# Side-chain swaps in a minibinder against an Anaerofustis DUF4180 protein

The starting design was a 93-residue minibinder against a DUF4180 domain-containing protein from Anaerofustis. Its third strand paired with the target's N-terminal strand, while its first helix and the preceding loop reached the end of a target helix.

Target sequence: MKIYNINKNNKDISVIESEDILINDVNSGLDFAMEVSNMTGINNIIVNKEAVDDVLFDLKNKILGELLQKYINYNIKFAVIGDFSKFKSKALNDFIYEINNGRDFFFVEDIDTAVEKMTSNL

Starting binder sequence: DEIRINFTFRDPDGNIIDVTITFNDKTGTVTTHVDNLRKLSRGTRQLLQELQRAAAKIAQAAAHDPELIEEAMEERVKALFPDFPFSLRFARS

Co-folded model of the target and the binder:
């Protein structure tokens, strides 16, 4: 697991890169964000998609929706970088489109896009 | 252009900690990576957070002048880590 911090436009972001699954349910997602915040003092978090269990991207189980609501409650901004084109669910694609037009959560293909969105909306 | 700072220090517990700070003027970013961040005491992590904040301010004040960035960063490392054995190296690309 690699952790590095980025500052742009006077906004701090913590980036986590992991080959292992770090988030597989609501509780592990909360523990992840709290650990990052404790280590870095930063609540604006980017993670690679491979660190997030594919189970979160099945919207029927409601895990992702509940986790993101808890992130709102704790003032956590969250982005996942990776290839989302492999998911064929219309519900997931619509959800990603909607959150990517918001201010808090970004599921995008690359780090530069995630950083721009997070530092423009903070 | 990119300015890289390699800062290695020994913490009070005897751990060797490697810090890399990169100033990139094309993207307007300052990036900080710390090896073994989880092993550090809360106090040492707070010093590194202060250094990271100082790096962001130095990047703004130095207007992409590599000599000013390097001088200011060396001064700040010495101020924040006065009792830590360390080495400091600079590279430009």
């Amino acid at each position: 697991m690699k952790i590095y911090n980025i500052n742009k436009n006077n906004k701090d972001i913590s980036v986590i890169e992991s080959e292992d699954i770090l988030i597989n349910d609501v509780n592990s997602g909360l523990d992840f964000a709290m650990e990052v915040s404790n280590m870095t003092g930063i609540n604006n978090i980017i993670v690679n998609k491979e660190a997030v269990d594919d189970v979160l991207f099945d919207l029927k189980n409601k895990i992702l929706g509940e986790l993101l609501q808890k992130y709102i409650n704790y003032n956590i901004k969250f982005a996942v970088i990776g290839d989302f084109s492999k998911f064929k669910s219309k519900a997931l694609n619509d959800f990603i489109y909607e959150i990517n037009n918001g201010r808090d959560f970004f599921f995008v293909e690359d780090i530069d896009t995630a950083v721009e969105k997070m530092t423009s909306n903070l | 252009d990119e300015i890289r700072i390699n800062f290695t220090f020994r913490d009070p517990d005897g751990n060797i900690i490697d810090v890399t700070i990169t100033f990139n003027d094309k993207t307007g970013t300052v990036t900080t990576h710390v090896d073994n961040l989880r092993k550090l005491s809360r106090g040492t992590r707070q010093l590194l957070q202060e250094l990271q904040r100082a790096a962001a301010k130095i990047a703004q004040a130095a207007a992409h002048d590599p000599e000013l960035i390097e001088e200011a960063m060396e001064e700040r490392v010495k101020a924040l880590f006065p009792d830590f054995p360390f080495s400091l190296r600079f590279a430009r690309s």

Binder Val30 and Thr32 joined the strands through backbone hydrogen bonds to target Asn7 and Asn5, respectively. All structures and outcomes described here were computed from predicted interfaces, not measured. Each design was compared with the baseline, the best design up to that point.

## p.Thr32Asp + p.Leu37Val + p.Arg42Met + p.Gln52Ile

Binder Thr32 and helical Gln52 both hydrogen-bonded to target Asn5. The binder's loop residue Leu37 grazed target Ile3, Met39 and Thr40, while its helical Arg42 had no stable partner. The change seemed to hurt predicted binding severely. The binder could no longer be placed reliably. Aspartate's poor fit to strands may have contributed, but no swap was isolated.

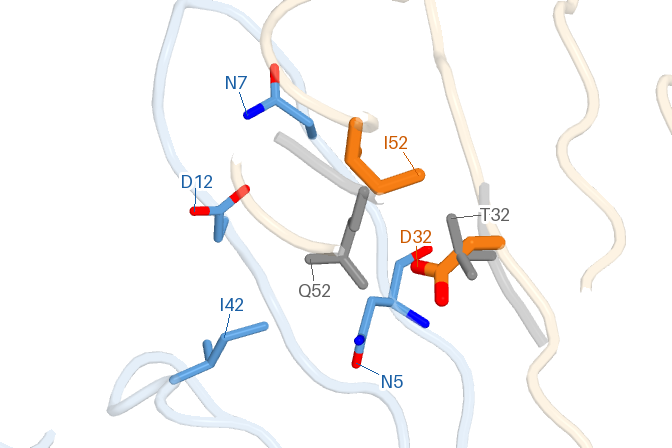
The p.Thr32Asp and p.Gln52Ile swaps near target Asn5, Asn7, Asp12 and Ile42, with old side chains gray, new ones orange and target residues blue. Throughout, dashed lines are the polar contacts of just the one model drawn; some don't hold up in repeat predictions, and the text doesn't count them.

## p.Thr27Asp + p.Thr29Asp + p.Thr31His + p.Gln52Ile

Binder loop residue Thr27 made a backbone hydrogen bond to target Lys8. Binder Thr29 and Thr31 covered target Tyr4, Ile6 and Lys8, and binder Gln52 met target Asn5. Against the baseline, this variant lost heavily on predicted affinity. No dependable arrangement emerged, perhaps because the pairing strand was unsettled.

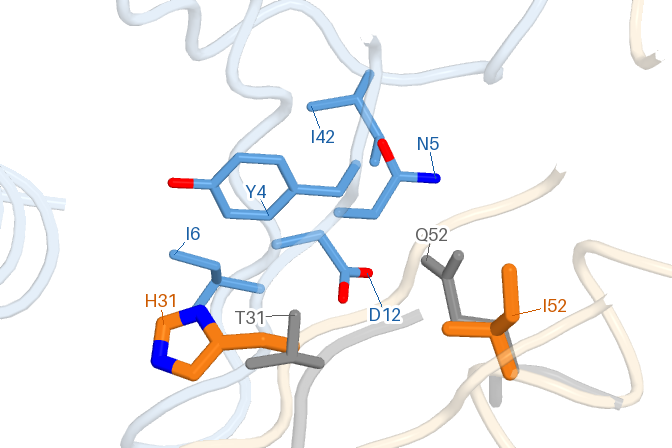
The p.Gln52Ile and p.Thr31His swaps, superimposed on the earlier pose, near target Tyr4, Asn5 and Ile6.

## p.Arg38Tyr

Binder loop residue Arg38 rested against target Met1 and Met39 and formed a salt bridge with target Glu35. The prediction marked this design as probably a worse binder. Tyrosine only brushed target Met39, suggesting that a rigid ring fitted this site poorly.

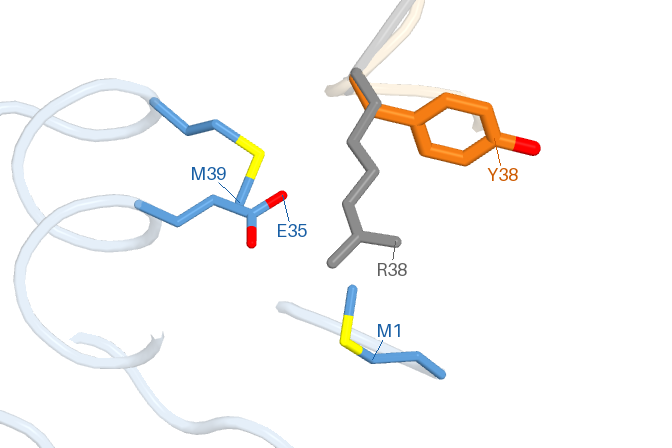
The p.Arg38Tyr swap with target Met1, Glu35 and Met39.

## p.Thr27Lys

Binder Thr27 offered only its backbone hydrogen bond to target Lys8. The change seemed to help predicted binding and entered the baseline. Lysine kept that bond and added a salt bridge to target Asp112, the likely benefit of a long, positive side chain.

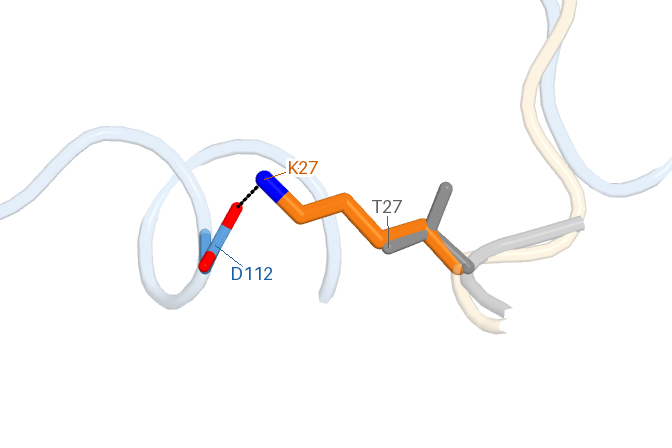
The p.Thr27Lys swap with target Asp112.

## p.Lys27Tyr

Binder Lys27 now engaged target Lys8 and Asp112. Against the baseline, the tyrosine variant lost on predicted affinity. The backbone bond survived, but the salt bridge vanished, as did packing between binder His33 and target Lys2. The missing charge was the simplest explanation.

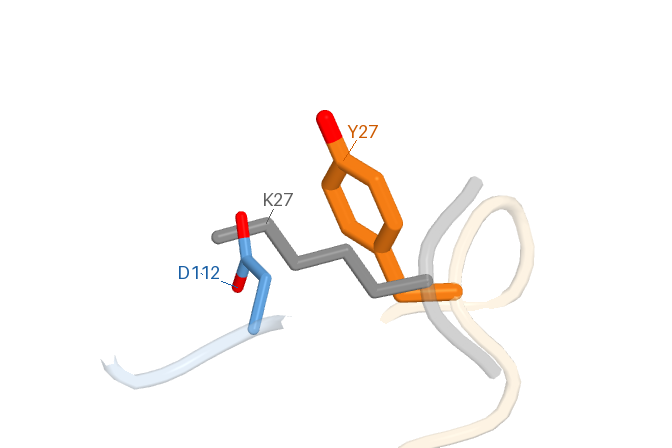
The p.Lys27Tyr swap with target Asp112.

## p.Thr29Glu + p.Thr31Ile + p.Leu37Tyr + p.Arg45His

Binder Thr29 lay against target Ile6 and Lys8, and binder Thr31 against target Tyr4. The binder's Leu37 made only glancing contacts, while its helical Arg45 rested on target Met39. This design was modelled as probably a better binder and became the baseline.

Binder Glu29 gained a salt bridge to target Lys8, and binder Ile31 spanned target Tyr4 and Ile6. Binder Tyr37 settled against target Ile3, Met39 and Thr40. Binder His45 still met target Met39, and binder Gln49 moved its hydrogen bond from the backbone of target Thr40 to that of Met39. Charge pairing and fuller packing plausibly helped, though their contributions could not be separated.

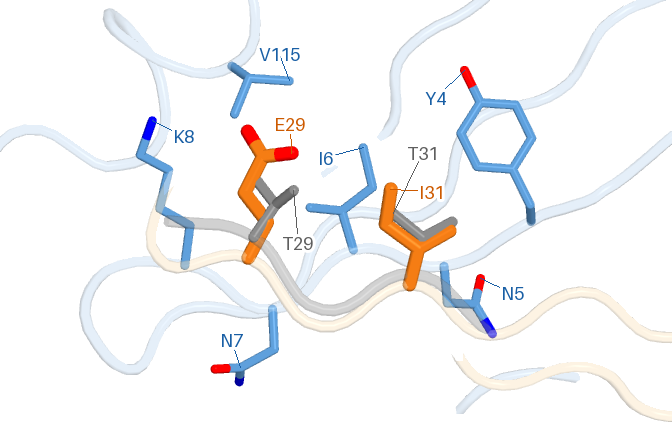
The p.Thr29Glu and p.Thr31Ile swaps near target Tyr4, Ile6 and Lys8.

## p.Arg38Ala

Binder Arg38 still contacted target Met1, Glu35 and Met39. The change seemed to make little difference to predicted binding and was not retained. Alanine touched only target Met39. The salt bridge therefore appeared dispensable, at least in this background, and tyrosine's earlier cost more likely reflected shape.

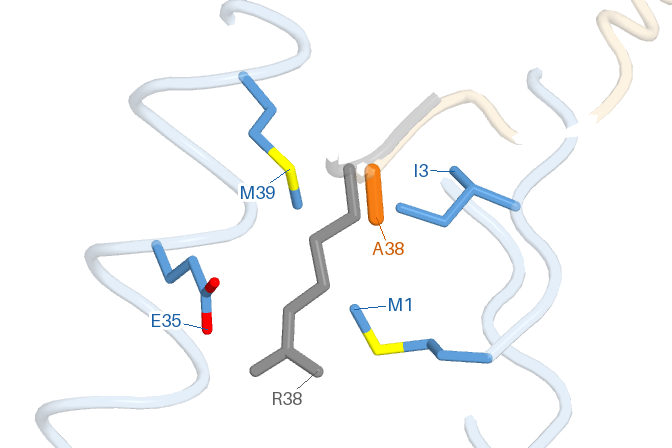
The p.Arg38Ala swap with target Met1, Ile3, Glu35 and Met39.

## p.Thr32Gln + p.Arg38Ala + p.Gln52Phe + p.Ala63Pro

Binder Thr32 and Gln52 bonded to target Asn5, binder Arg38 paired with target Glu35, and binder loop residue Ala63 had no lasting contact. Against the baseline, this variant won on predicted affinity, and all its swaps were carried forward.

Binder Phe52 spread across target Asn5, Ile6, Asn7, Asp12 and Ile42. Elsewhere in the binder, Gln32 preserved strand pairing, Ala38 skimmed the target and Pro63 remained unengaged. The aromatic packing was a plausible source of the gain, but was never tested alone.

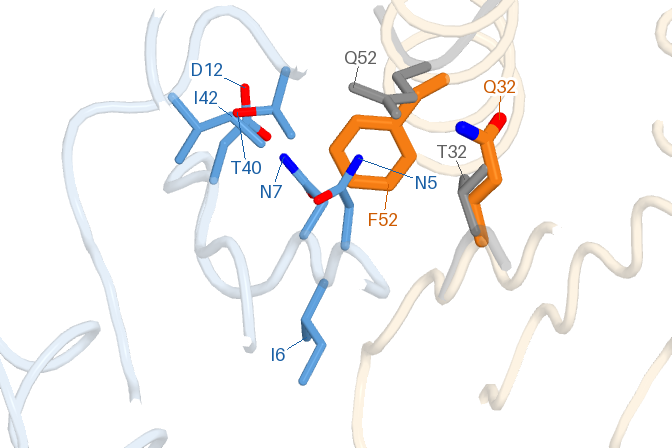
The p.Gln52Phe and p.Thr32Gln swaps near target Asn5, Ile6, Asn7, Asp12 and Ile42.

## p.Glu29Gln + p.Tyr37Met + p.His45Tyr + p.Gln60Thr

Binder Glu29 paired with target Lys8, and binder Tyr37 and His45 met target Met39, the tyrosine now also bonding to its backbone. The binder's helical Gln60 hydrogen-bonded to target Asn10. The prediction indicated a much worse binder.

The salt bridge and the bond to target Asn10 disappeared, binder Met37 reached only target Ile3, and binder Phe52 left target Ile42. These losses apparently outweighed the contacts of binder Tyr45 with target Met39 and Thr40.

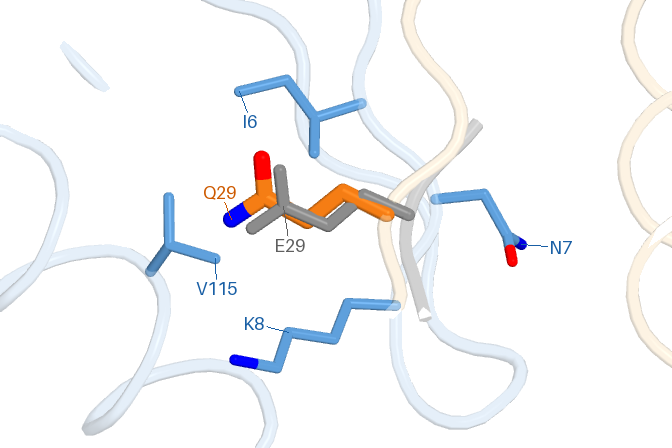
The p.Glu29Gln swap with target Ile6, Asn7, Lys8 and Val115.

## p.Gln60Arg

Binder Gln60 contacted only target Asn10. The change seemed neutral for predicted binding, so glutamine stayed. Arginine kept the hydrogen bond and added packing, suggesting that either long polar side chain could serve.

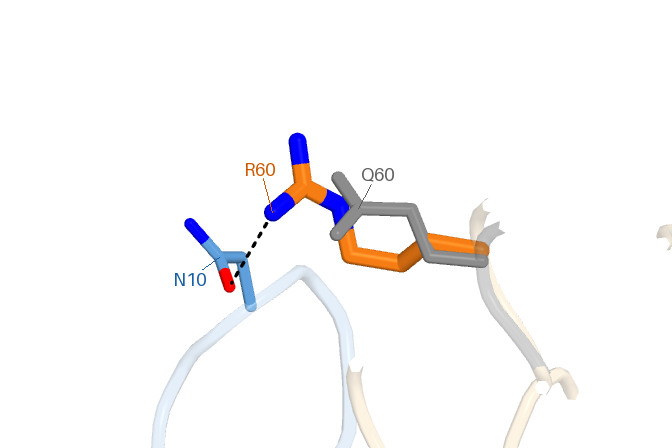
The p.Gln60Arg swap with target Asn10.

## p.His45Asn

Binder His45 leaned on target Met39. Against the baseline, the asparagine variant lost on predicted affinity. It still touched that methionine and hydrogen-bonded to its backbone, but binder Tyr37 lost its own bond there. The exchange may have left the tyrosine less well anchored.

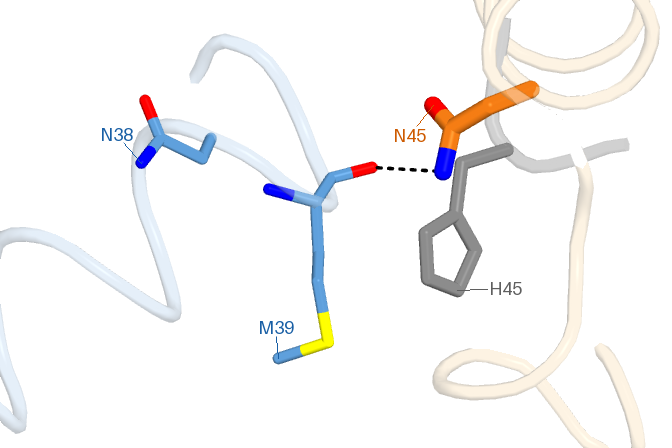
The p.His45Asn swap with target Asn38 and Met39.

## p.His33Ile

Binder His33, in the pairing strand, lay against target Tyr4. This design was computed to be probably a far worse binder. No reliable complex was obtained, so contacts could not explain the loss. Histidine's flat, polar ring may have offered a fit that branched isoleucine could not.

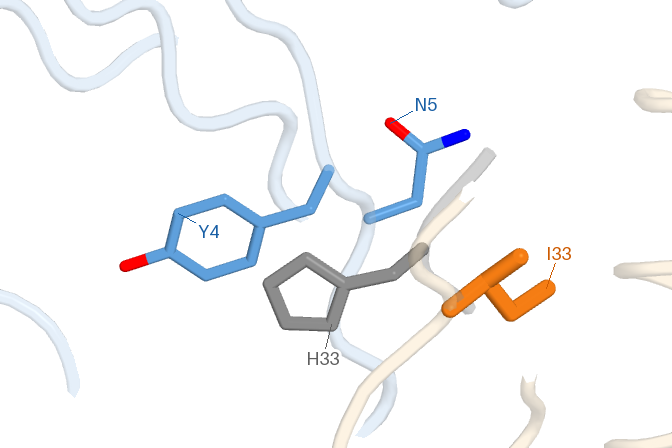
The p.His33Ile swap, superimposed on the earlier pose, with target Tyr4 and Asn5.

## p.Ile31Asn + p.Tyr37Ile + p.Arg42Leu + p.Gln49Lys

Binder Ile31 touched target Ile6, and binder Tyr37 covered target Ile3, Met39 and Thr40. In the binder helix, Arg42 was unengaged and Gln49 bonded to the backbone of target Asn38 and Met39. The change seemed to hurt predicted binding greatly.

Binder Asn31 made only faint contact, Ile37 kept only target Ile3, and Lys49 only target Thr40. Binder Phe52 also lost target Ile42. Thinner packing and missing hydrogen bonds probably acted together.

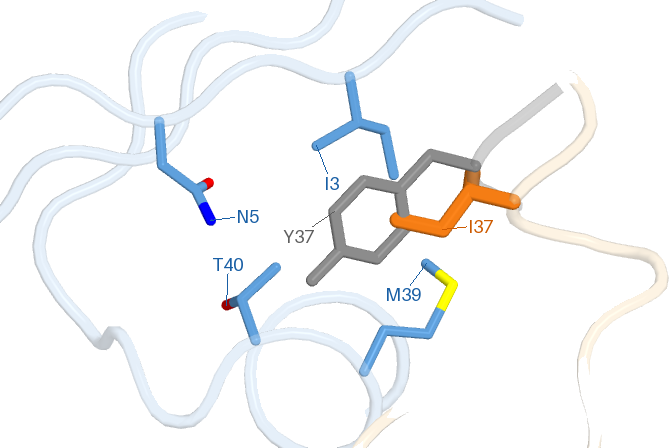
The p.Tyr37Ile swap with target Ile3, Asn5, Met39 and Thr40.

## p.Lys27Pro + p.Val30Phe + p.Tyr37Trp + p.Gln60Glu

Binder Lys27, Val30, Tyr37 and Gln60 made polar contacts with target Asp112, Asn7, Met39 and Asn10, respectively. Against the baseline, this variant lost by a wide margin on predicted affinity.

The binder shifted, and its Pro27 and Glu60 disengaged. Binder Phe30 still paired with target Asn7, and binder Trp37 lay over target Met39, Thr40 and Gly41. New contacts, including a salt bridge from binder Lys26 to target Asp112, apparently failed to offset further losses at binder Ile31, His45 and Gln49.

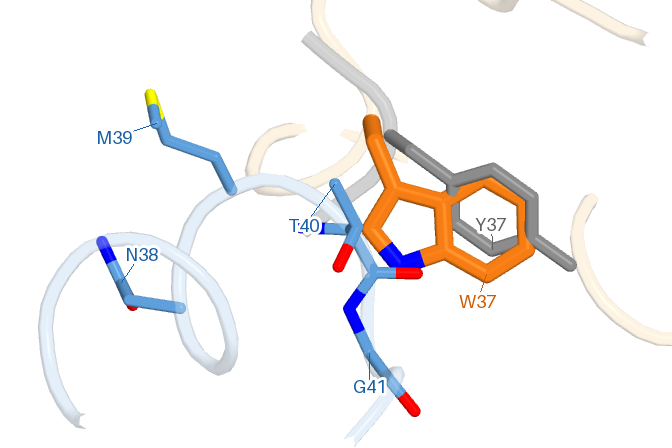
The p.Tyr37Trp swap, with the old binder superimposed on the new pose, near target Asn38, Met39, Thr40 and Gly41.

## p.Glu29Gly + p.Gln32Glu + p.Tyr37Met + p.Gln49His

Binder Glu29 and Gln32 held target Lys8 and Asn5, while binder Tyr37 and Gln49 met the target helix around Met39. The prediction pointed to a much worse binder. Its placement was too uncertain to assign contacts, although flexible glycine could have loosened the strand while removing its salt bridge.

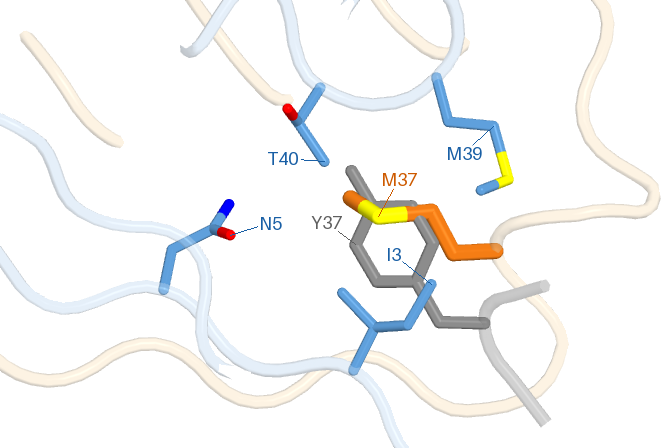
The p.Tyr37Met swap with target Ile3, Asn5, Met39 and Thr40.

## p.Ile31Thr + p.Tyr37Trp + p.Arg42Trp + p.Gln60Lys

Binder Ile31, Tyr37 and Gln60 engaged target Ile6, Met39 and Asn10, respectively, while binder Arg42 had no regular partner. The change seemed to hurt predicted binding.

Binder Thr31 retained its packing and Trp42 stayed unengaged. Binder Trp37 covered target Ile3, Asn5, Met39 and Thr40 without tyrosine's hydrogen bond, and binder Lys60 merely grazed target Asn10. Added bulk apparently could not replace the lost bonds.

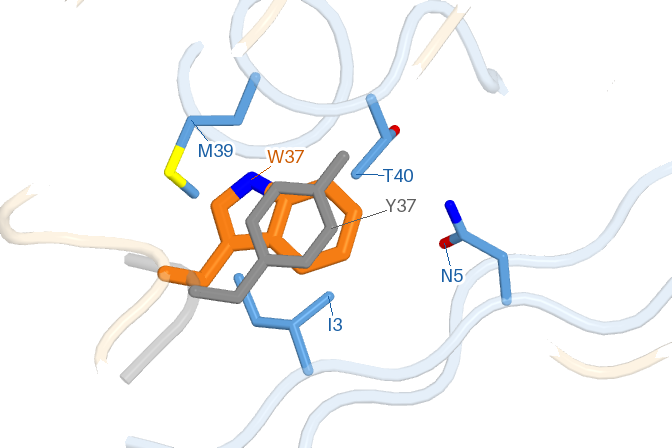
The p.Tyr37Trp swap with target Ile3, Asn5, Met39 and Thr40.

## p.Ala38Ile + p.Arg42Tyr + p.Gln49Leu + p.Phe52Arg

In the binder, Ala38 skimmed the target, Arg42 lacked a partner, Gln49 bonded to the target helix, and Phe52 covered the patch around target Asn5 and Ile42. Against the baseline, this variant lost on predicted affinity.

Binder Ile38 met target Met1 and Met39, while binder Tyr42 stayed unengaged and Leu49 lost glutamine's hydrogen bonds. Binder Arg52 gained a salt bridge to target Asp12 and a bond to the target Thr40 backbone, but gave up target Ile6 and Asn7. The losses plausibly outweighed the gains.

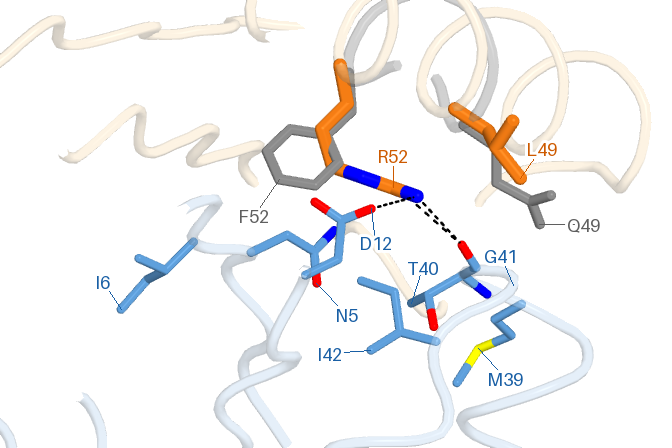
The p.Phe52Arg and p.Gln49Leu swaps near target Asn5, Asp12, Met39, Thr40 and Ile42.

## The resulting design and the target's preferences

The best design overall carried p.Thr27Lys + p.Thr29Glu + p.Thr31Ile + p.Thr32Gln + p.Leu37Tyr + p.Arg38Ala + p.Arg45His + p.Gln52Phe + p.Ala63Pro. It was predicted to bind far better than the starting design, with a confidently modelled interface.

Final binder sequence: DEIRINFTFRDPDGNIIDVTITFNDKKGEVIQHVDNYAKLSRGTHQLLQELFRAAAKIAQAAPHDPELIEEAMEERVKALFPDFPFSLRFARS

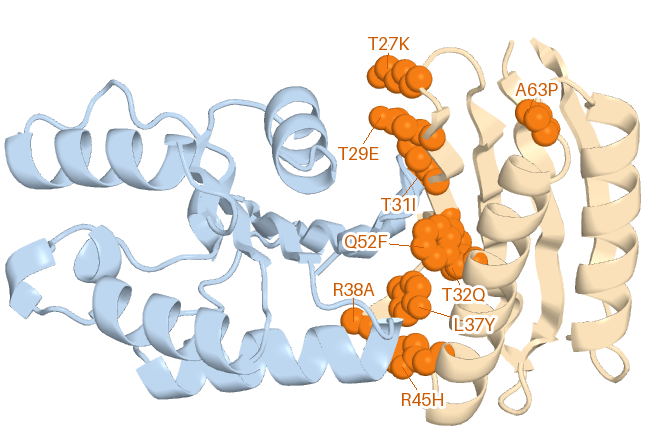
The final complex, with the target pale blue, the binder pale orange and side chains that differ from the start as orange spheres.

The predictions favored a binder strand paired through positions 30 and 32 with target Asn7 and Asn5. Around it, they favored a positive charge at binder position 27 for target Asp112 and histidine at 33 against target Tyr4, along with histidine over asparagine at 45. Single swaps supported each of these side-chain preferences.

Combined swaps pointed, less directly, to an acidic residue at binder position 29 for target Lys8, a hydrophobic one at 31 for target Ile6, and an aromatic ring at 52. At the target helix, they favored binder Tyr37 and Gln49, which joined packing with hydrogen bonds to the backbone. Binder position 60 accepted glutamine or arginine, and position 38 needed no more than alanine. The predictions disfavored tyrosine at 27 or 38, isoleucine at 33, and every combination that put aspartate or glycine in the pairing strand or replaced binder Tyr37.